Target, a SnoaL-like domain-containing protein from Sordariomycetes: MEVPYLSVQDLLDYLRAFNSRDYAAQHAFYAPDIELVIPDPEIGTLVGSAGVMKHYNVVHADAEENVIPLVVLSDRGNVFLQMESYFRYLKATNQTVHGYTVVPGDVTKISCCALYELDKGNKMKRITCFLFKQEKLGQVDVEERIRDTESRAQPDLKL

Starting design, a 63-residue minibinder: MSYEDYRELIREVRERFPDHPRPARNFALAIVEGYIQAVDDDDDDDDDDEDIEELLEEARRIR

A model of the two together, with the target as the first chain:
Amino acid sequence: MEVPYLSVQDLLDYLRAFNSRDYAAQHAFYAPDIELVIPDPEIGTLVGSAGVMKHYNVVHADAEENVIPLVVLSDRGNVFLQMESYFRYLKATNQTVHGYTVVPGDVTKISCCALYELDKGNKMKRITCFLFKQEKLGQVDVEERIRDTESRAQPDLKL
Amino acid sequence: MSYEDYRELIREVRERFPDHPRPARNFALAIVEGYIQAVDDDDDDDDDDEDIEELLEEARRIR
Repeated sequence: MEVPYLSVQDLLDYLRAFNSRDYAAQHAFYAPDIELVIPDPEIGTLVGSAGVMKHYNVVHADAEENVIPLVVLSDRGNVFLQMESYFRYLKATNQTVHGYTVVPGDVTKISCCALYELDKGNKMKRITCFLFKQEKLGQVDVEERIRDTESRAQPDLKL
Repeated sequence: MSYEDYRELIREVRERFPDHPRPARNFALAIVEGYIQAVDDDDDDDDDDEDIEELLEEARRIR
């Protein structure tokens, strides 16, 4: 039986699609019944492209998000990602992940990792995310912070 | 995610990446940090210290 496979470069292409809001390219990686498991009980498991879109339409209405990969490991049909994601808020809101209030221009950062499980067609069937740190950075230069994260990344992961 | 979900994922990282022990161990330790932050945000159970130590031991066994 052939083992399903995504390369490191394939995962980077997926992240580029996510960061550019190219939803067609992003969702082309998904199995029809994909499960995106988020360990927040108010969010839980997002099912299918429609469930994923419903969630990210809400998140991205208030903020520009950029995921920056630090470590990618692809081996024997398994993909692991460690990442930092920056949110630059466009609107005042108290609906952030931590539930605190932000104003336009505020930057937050999350640190998380993900396990990607593939189906026999090399599509993402389940993504399990682990959010282990969130930081409110305030009115900082988000591009400078992105470059700082990139400087700590494993070689050849620049998006 | 429950404690068991964190433990299972650490085990899967170890078993799925047998030829990459250092990256696998680093991922497993990040998973433990995620558990630590999740239980610190939920200020209701002192038994978490034993669970944390068990998860750390699982991660450290990746060699």

The site lay mostly on the target's strands. It included the nonpolar Val71, Leu73, Phe80, Cys113, Leu115, Phe130 and Phe132, along with the charged Asp75, Arg76, Glu117 and Lys133. Every structure and binding outcome here was computed, not measured. The starting design, which could not be placed confidently on the target, served as the first incumbent, the best design so far.

## Mutant 1: F27A

Once F27A was introduced, the predicted interaction with the target strengthened. The binder gained a defined pose, with Ala27 in its second helix resting against the target's Phe80. The original ring may have been too bulky to let that helix approach the strands. This mutant became the incumbent.

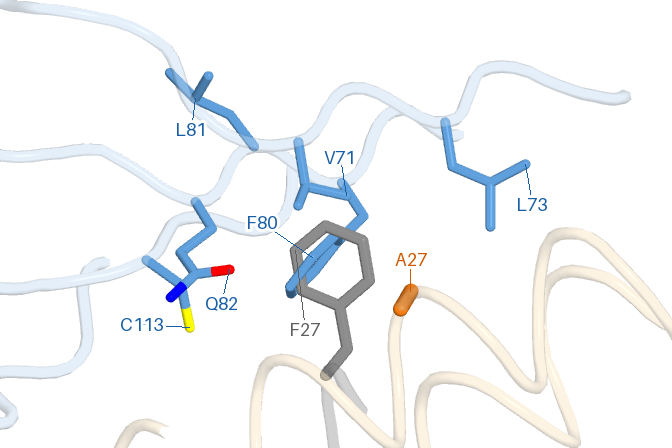
F27A near target Leu73 and Phe80, with the old side chain gray, the new one orange and target residues blue. In every panel, a dashed line is a polar contact in that particular model; only those that persist from model to model count as bonds in the text.

## Mutant 2: Q37N

Q37N on the target: probably a wash. In the second helix, Gln37 had grazed the target's Ser111 and Lys133, while the shorter Asn grazed Phe132 and Lys133. Trading one marginal amide contact for another apparently mattered little, and Gln37 stayed.

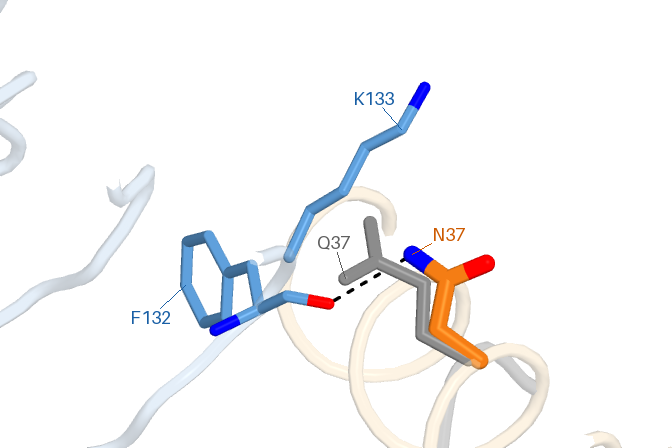
Q37N beside target Phe132 and Lys133.

## Mutant 3: Y3F/F17Y/A30T/D49F

Against the target, Y3F/F17Y/A30T/D49F made for a far worse predicted binder, with no reliable pose. Phe17, in the first helix, had nestled against target Leu73, Phe80 and the residues around Asp75. Ala30 had only brushed target Val71 and Gln82, and binder positions 3 and 49 had lacked lasting contacts. An added hydroxyl in the close surroundings of position 17 was a plausible cause, though not an isolated one. The set was dropped.

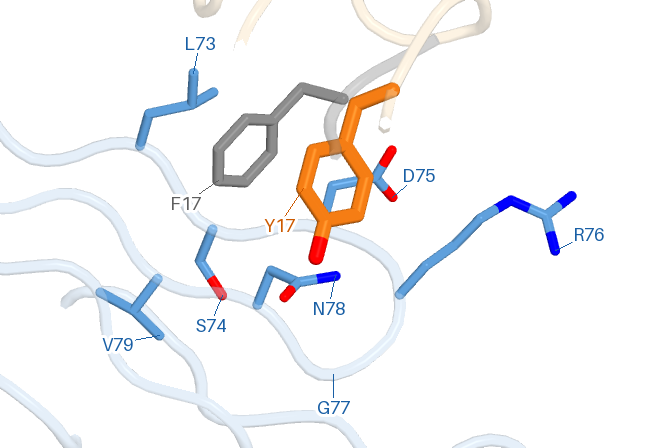
F17Y overlaid near target Leu73, Asp75 and Asn78.

## Mutant 4: D41E

With D41E in place, the modelled interaction persisted essentially unaltered. Asp41, in the second helix, had formed a salt bridge with target Lys133, whereas the longer Glu only skimmed Lys133 and Gln134. Binder Arg16 also lost contact with target Leu115. The bridge seemed to contribute little, but Asp41 remained.

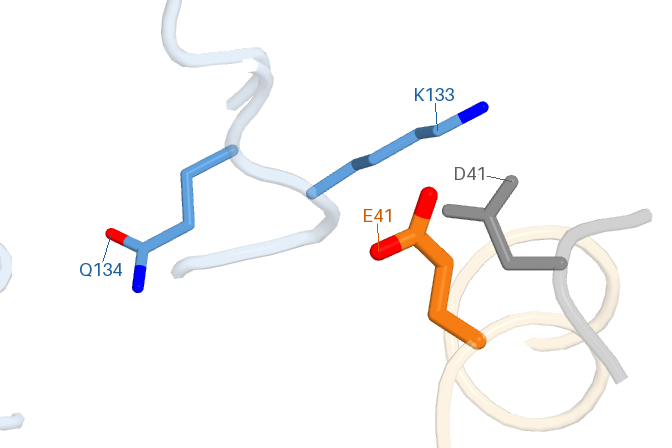
D41E beside target Lys133 and Gln134.

## Mutant 5: R16S

R16S on the target: probable impairment. From the first helix, Arg16 had lain along target Asn78 and Leu115 and formed a salt bridge with Glu117. With Ser, the pose became uncertain. Arginine offers both a long aliphatic stem and a charged tip, and Ser presumably could replace neither. Arg16 was retained.

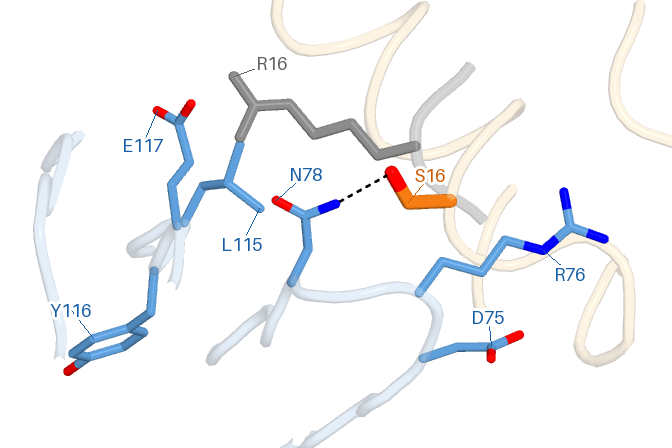
R16S near target Asn78, Leu115 and Glu117.

## Mutant 6: F17Y/H20D

F17Y/H20D made for a much poorer binder in the prediction, and no dependable pose emerged. Besides altering the closely packed Phe17, it put a carboxylate in the binder's loop where His20 had touched target Asp75, inviting repulsion. Tyr17 had now appeared in two large setbacks, but never alone. Neither mutation was kept.

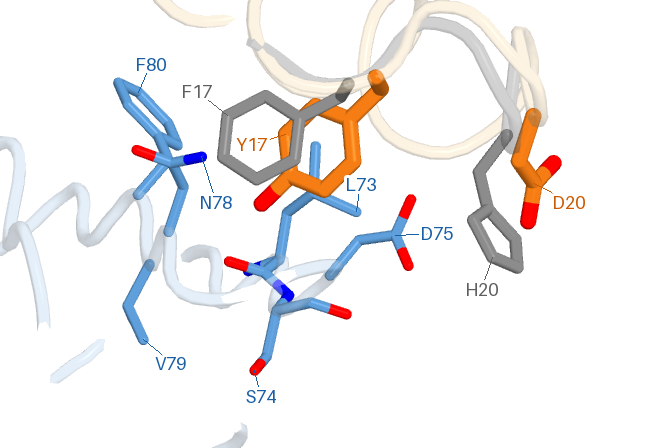
F17Y/H20D overlaid near target Leu73, Asp75 and Phe80.

## Mutant 7: L9F

Once L9F was introduced, the computed interaction strengthened. Leu9, in the first helix, had touched target Cys113, Leu115, Phe130 and Phe132. Phe kept the first three and reached Phe80 instead of Phe132, probably covering this hydrophobic patch more fully. Binder Met1, Tyr6 and Ile31 gained contacts with target Pro39, Phe130 and Cys113, respectively, while Arg16 and Phe17 gave up a little packing. This became the incumbent.

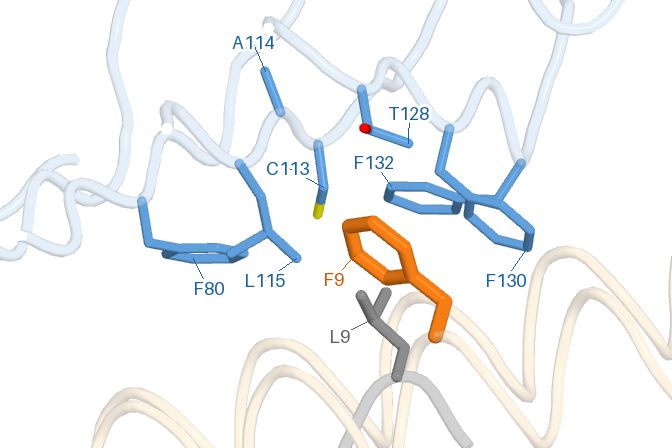
L9F among target Phe80, Cys113, Leu115 and Phe130.

## Mutant 8: I31N/E33R

I31N/E33R on the target: probable severe impairment, leaving no trustworthy pose. In the second helix, Ile31 had leaned on target Cys113, Phe130 and Phe132, while Glu33 had no regular partner. Burying an amide against nonpolar groups is costly, so Asn31 was the likelier cause, though the charge reversal at 33 could have contributed. Both were discarded.

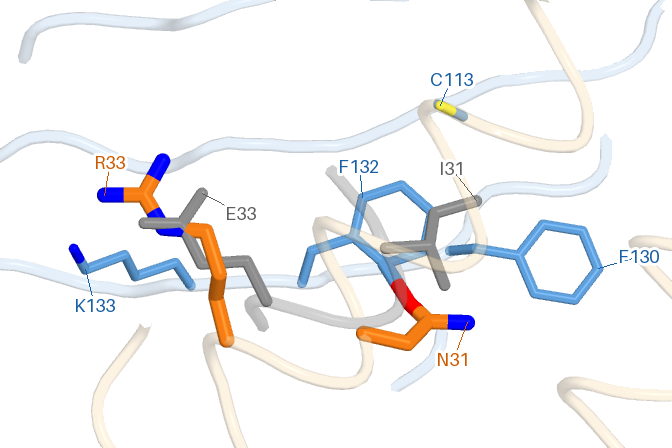
I31N/E33R near target Cys113, Phe130 and Phe132.

## Mutant 9: A38Q/D44L

Against the target, A38Q/D44L made for a better predicted binder. Neither position 38, in the second helix, nor position 44, in the following loop, touched the target consistently before or after. Elsewhere, binder Arg16 recovered its packing and salt bridge with target Glu117. Any effect was presumably indirect, perhaps through thinning the binder's crowded acidic stretch. Both mutations entered the incumbent.

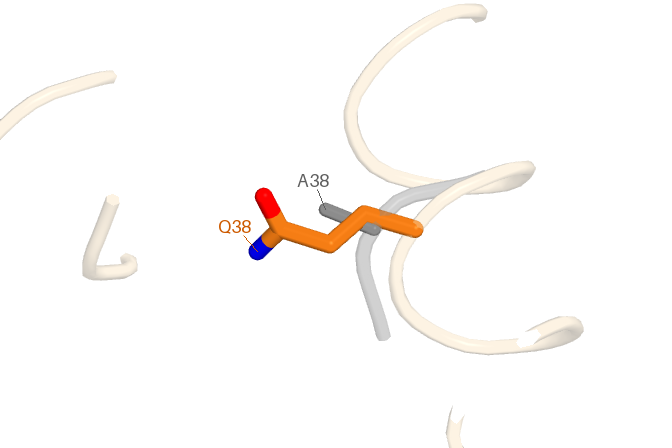
A38Q, with no target residue near enough to draw.

## Mutant 10: F17L/D19M/A27V/Q37H

Once F17L/D19M/A27V/Q37H was introduced, the predicted interaction weakened sharply. Leu17 held only target Leu73 and Phe80 from the broad footprint of Phe17. In the binder's loop, Met19 packed on target Asp75 and Arg76 and made a backbone hydrogen bond to Asp75. It removed a like-charge pairing with Asp75, but also the salt bridge to Arg76.

Val27 touched target Val71 as well as Phe80, His37 stayed against Lys133, and binder Ala30 left Phe132. The losses at 17 and 19 and added bulk at 27 were all possible causes. The incumbent stood.

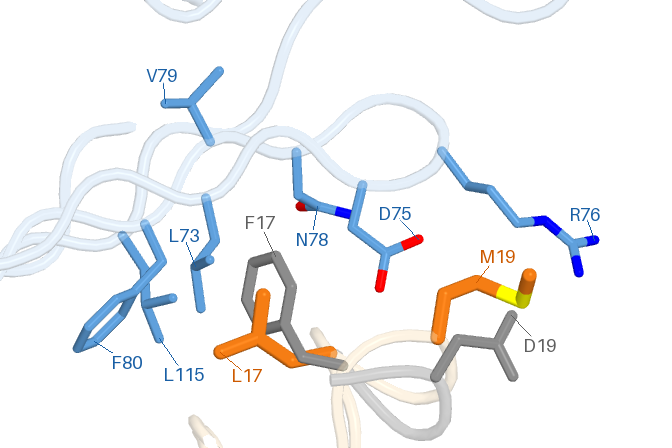
F17L/D19M near target Leu73, Asp75, Arg76 and Phe80.

## Mutant 11: F9M

F9M on the target: probable major impairment. Met9 still reached target Cys113 and Phe130, but both it and binder Glu12 lost Leu115, while Phe17 picked up target Ser74. In this background, a slender, flexible chain apparently covered the patch less well than a ring. Phe9 stayed.

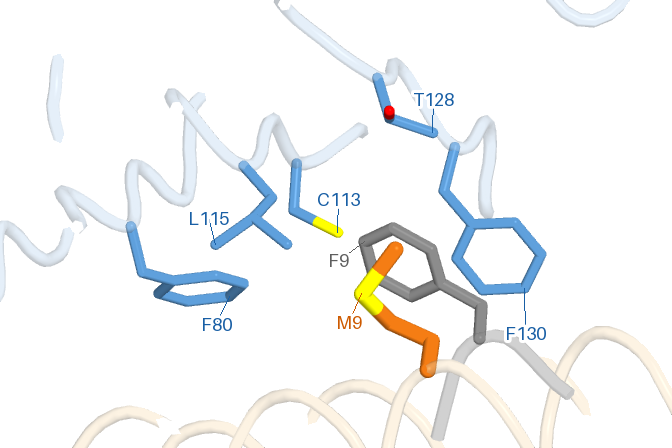
F9M near target Cys113, Leu115 and Phe130.

## Mutant 12: N26E

N26E made for a worse binder in the model. Neither Asn nor Glu at this second-helix position contacted the target steadily. Binder Ile31 gained target Phe130 and Glu12 lost Leu115, but these shifts did not clearly explain the decline. Asn26 was kept.

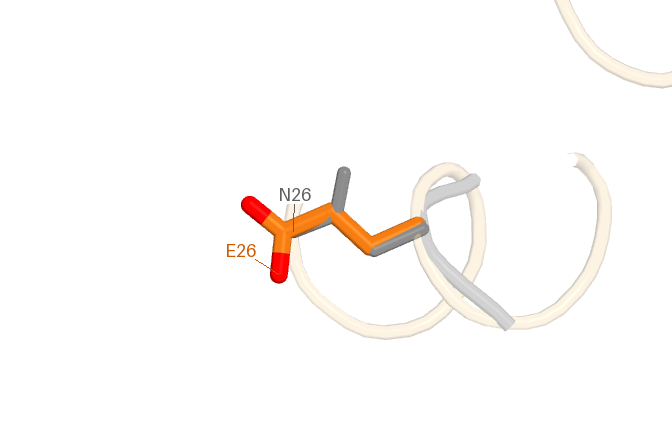
N26E, with no target residue within drawing range.

## Mutant 13: D5E/F9L/A30L/E57R

With D5E/F9L/A30L/E57R, the computed interaction weakened greatly. Glu5 lost the faint touch Asp5 had made on target Phe130. Leu9 retained the ring's partners and added Phe132, while Leu30 moved from target Phe132 to Gln82. Position 57, in the third helix, stayed clear of the target. Binder His20 and Ile31 lost target Leu73 and Cys113, respectively. Undoing L9F probably contributed, but the mutations could not be separated, and none was adopted.

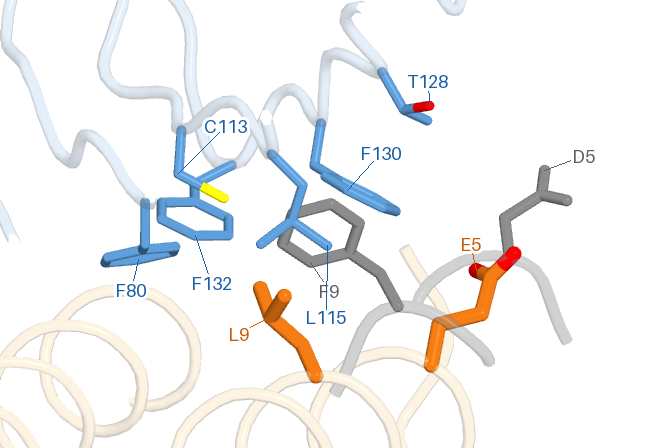
F9L and D5E near target Cys113, Leu115, Phe130 and Phe132.

## Mutant 14: P18A/H20N/P23S/A30I

P18A/H20N/P23S/A30I on the target: probable improvement. The first three mutations all shed contacts. In the loop, Ala18 lost target Arg76, and Asn20 stayed against Asp75 but lost the histidine's hydrogen bond to it and its contact with Leu73. In the second helix, Ser23 only grazed Leu73.

Ile30, however, exchanged target Phe132 for Val71, Phe80 and Gln82, a largely nonpolar surface suited to its branched chain. Binder Asp5 and Asp19 gained packing on target Phe130 and Arg76, and Arg16 gained a backbone hydrogen bond to Asn78, while Ile31 left Cys113 and Phe132. Ile30 offered an attractive explanation, but removing two prolines could also have let the backbone settle. All four were carried forward.

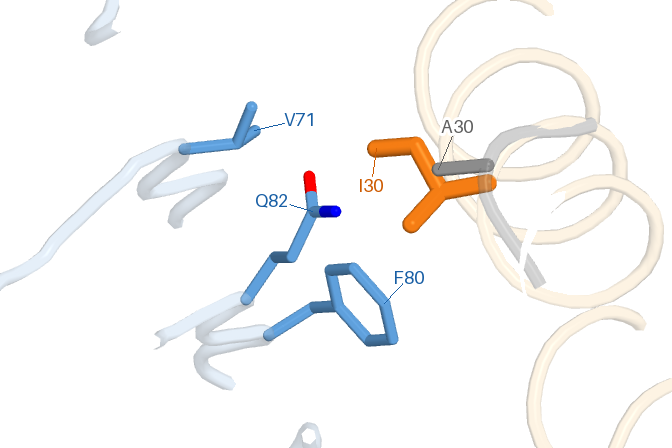
A30I overlaid beside target Val71, Phe80 and Gln82.

## Mutant 15: F9V/D19E/I30M/G34L

Against the target, F9V/D19E/I30M/G34L made for a far weaker predicted binder. Val9 reached only target Phe130, and Met30 lost Phe80. Glu19 packed on Asp75 and Arg76 and made a backbone hydrogen bond to Asp75, but lacked the Arg76 salt bridge.

In the second helix, Leu34 pressed on target Phe132, which Gly had only brushed. Binder Met1 and Ile31 also gained Phe132 and Phe17 gained Ser74, but Met1 left target Pro39, and Asp5 and Tyr6 left Phe130. The new contacts apparently could not make up for the lost packing, and the set was rejected.

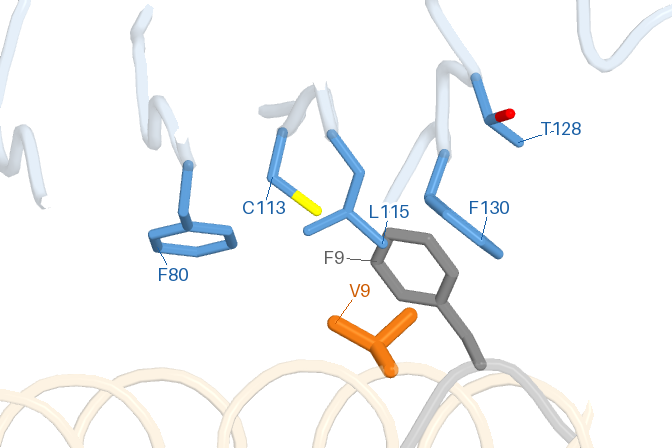
F9V near target Cys113, Leu115 and Phe130.

## Mutant 16: F9V/F17R/I30V/I31K

Once F9V/F17R/I30V/I31K was introduced, the modelled interaction weakened drastically and the pose became unreliable. Two hydrophobic side chains had shrunk: Phe9, over target Cys113, Leu115 and Phe130, and Ile30, over Val71 and Phe80. Phe17 and Ile31, both against target Phe80, had become charged. Less nonpolar cover and the cost of burying charge probably acted together. The incumbent was unchanged.

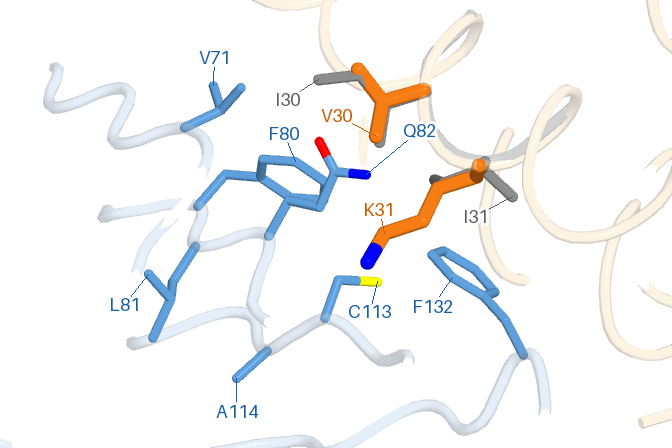
I30V/I31K overlaid near target Val71, Phe80 and Gln82.

## Mutant 17: Y3F/D49L/E50L/R61S

Y3F/D49L/E50L/R61S on the target: probable improvement. Position 3, in the first helix, and the three third-helix positions had no sustained target contact before or after. The only change noted at the interface was that binder Asp41 stopped packing on target Lys133, so contacts did not account for the gain. Better folding of the binder was one possibility. This mutant became the incumbent.

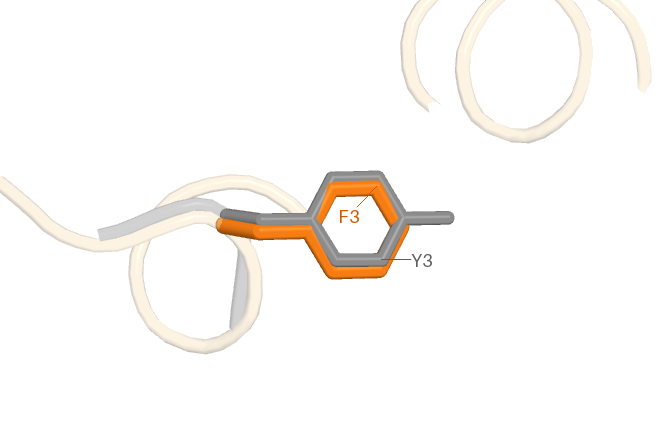
Y3F, with no target residue close enough to show.

## Mutant 18: F9M

Against the target, F9M made for an essentially unchanged predicted binder. Met9 kept only target Phe130, losing Cys113 and Leu115, yet the same mutation had been very costly in mutant 11. The intervening mutations may have made the interface less dependent on the ring, although the contacts did not show how. Phe9 remained.

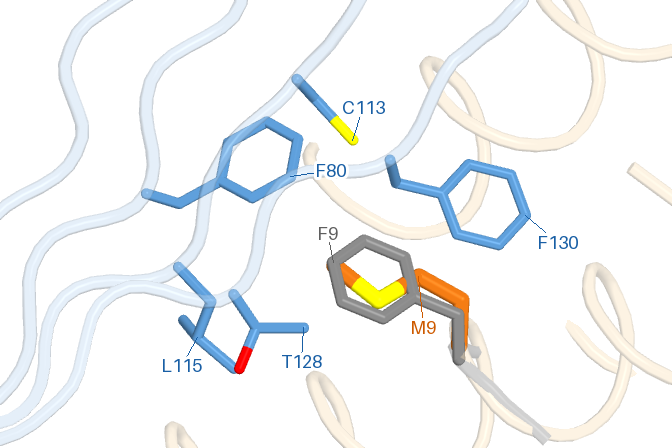
F9M beside target Phe80, Cys113, Leu115 and Phe130.

## The final design

The best design overall was mutant 17: MSFEDYREFIREVRERFADNPRSARNAALIIVEGYIQQVDDDDLDDDDLLDIEELLEEARSIR

It carried F27A, L9F, A38Q/D44L, P18A/H20N/P23S/A30I and Y3F/D49L/E50L/R61S. It was predicted to bind far better than the starting design, and its interface was modelled with confidence.

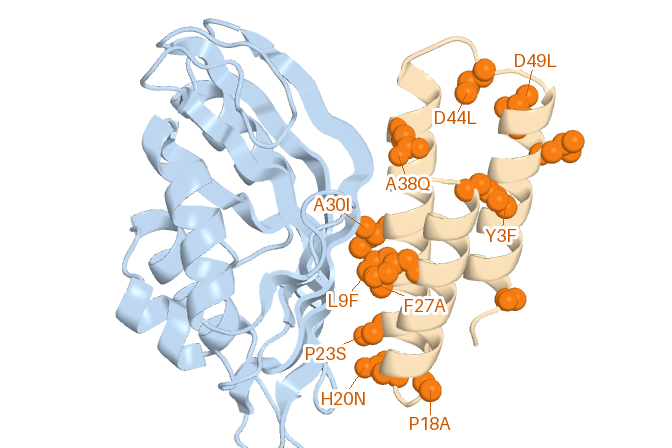
The final complex, with the target pale blue, the binder pale orange and side chains that differ from the start as orange spheres.

## What the target wanted

The predictions favored hydrophobic cover of the target's strands by the binder's first two helices. Target Phe80 was central, contacted by binder Val13, Phe17, Ala27, Ile30 and Ile31. Position 27 did better with Ala than Phe. Position 9 did best with Phe over target Cys113, Leu115 and Phe130, though Met was tolerated in the final background. Binder Met1, Asp5 and Tyr6 also covered Phe130. Phe17 and the isoleucines at 30 and 31 were the favored choices, with the caution that their alternatives were tested only in combinations.

Around this core, the predictions favored complementary charge, most clearly a long, basic Arg16 reaching target Glu117. Binder Asp19 paired with target Arg76, while the contacts of Gln37 and Asp41 near Lys133 tolerated conservative changes.

The changes to avoid were bulk at 27, shortening at 16 and Glu at 26. On weaker evidence from combined mutations, so were Val at 9, polar or charged groups at 17 and 31, and an acid at 20 facing target Asp75. Positions away from the interface also mattered, since two predicted gains came from mutations with no steady target contact.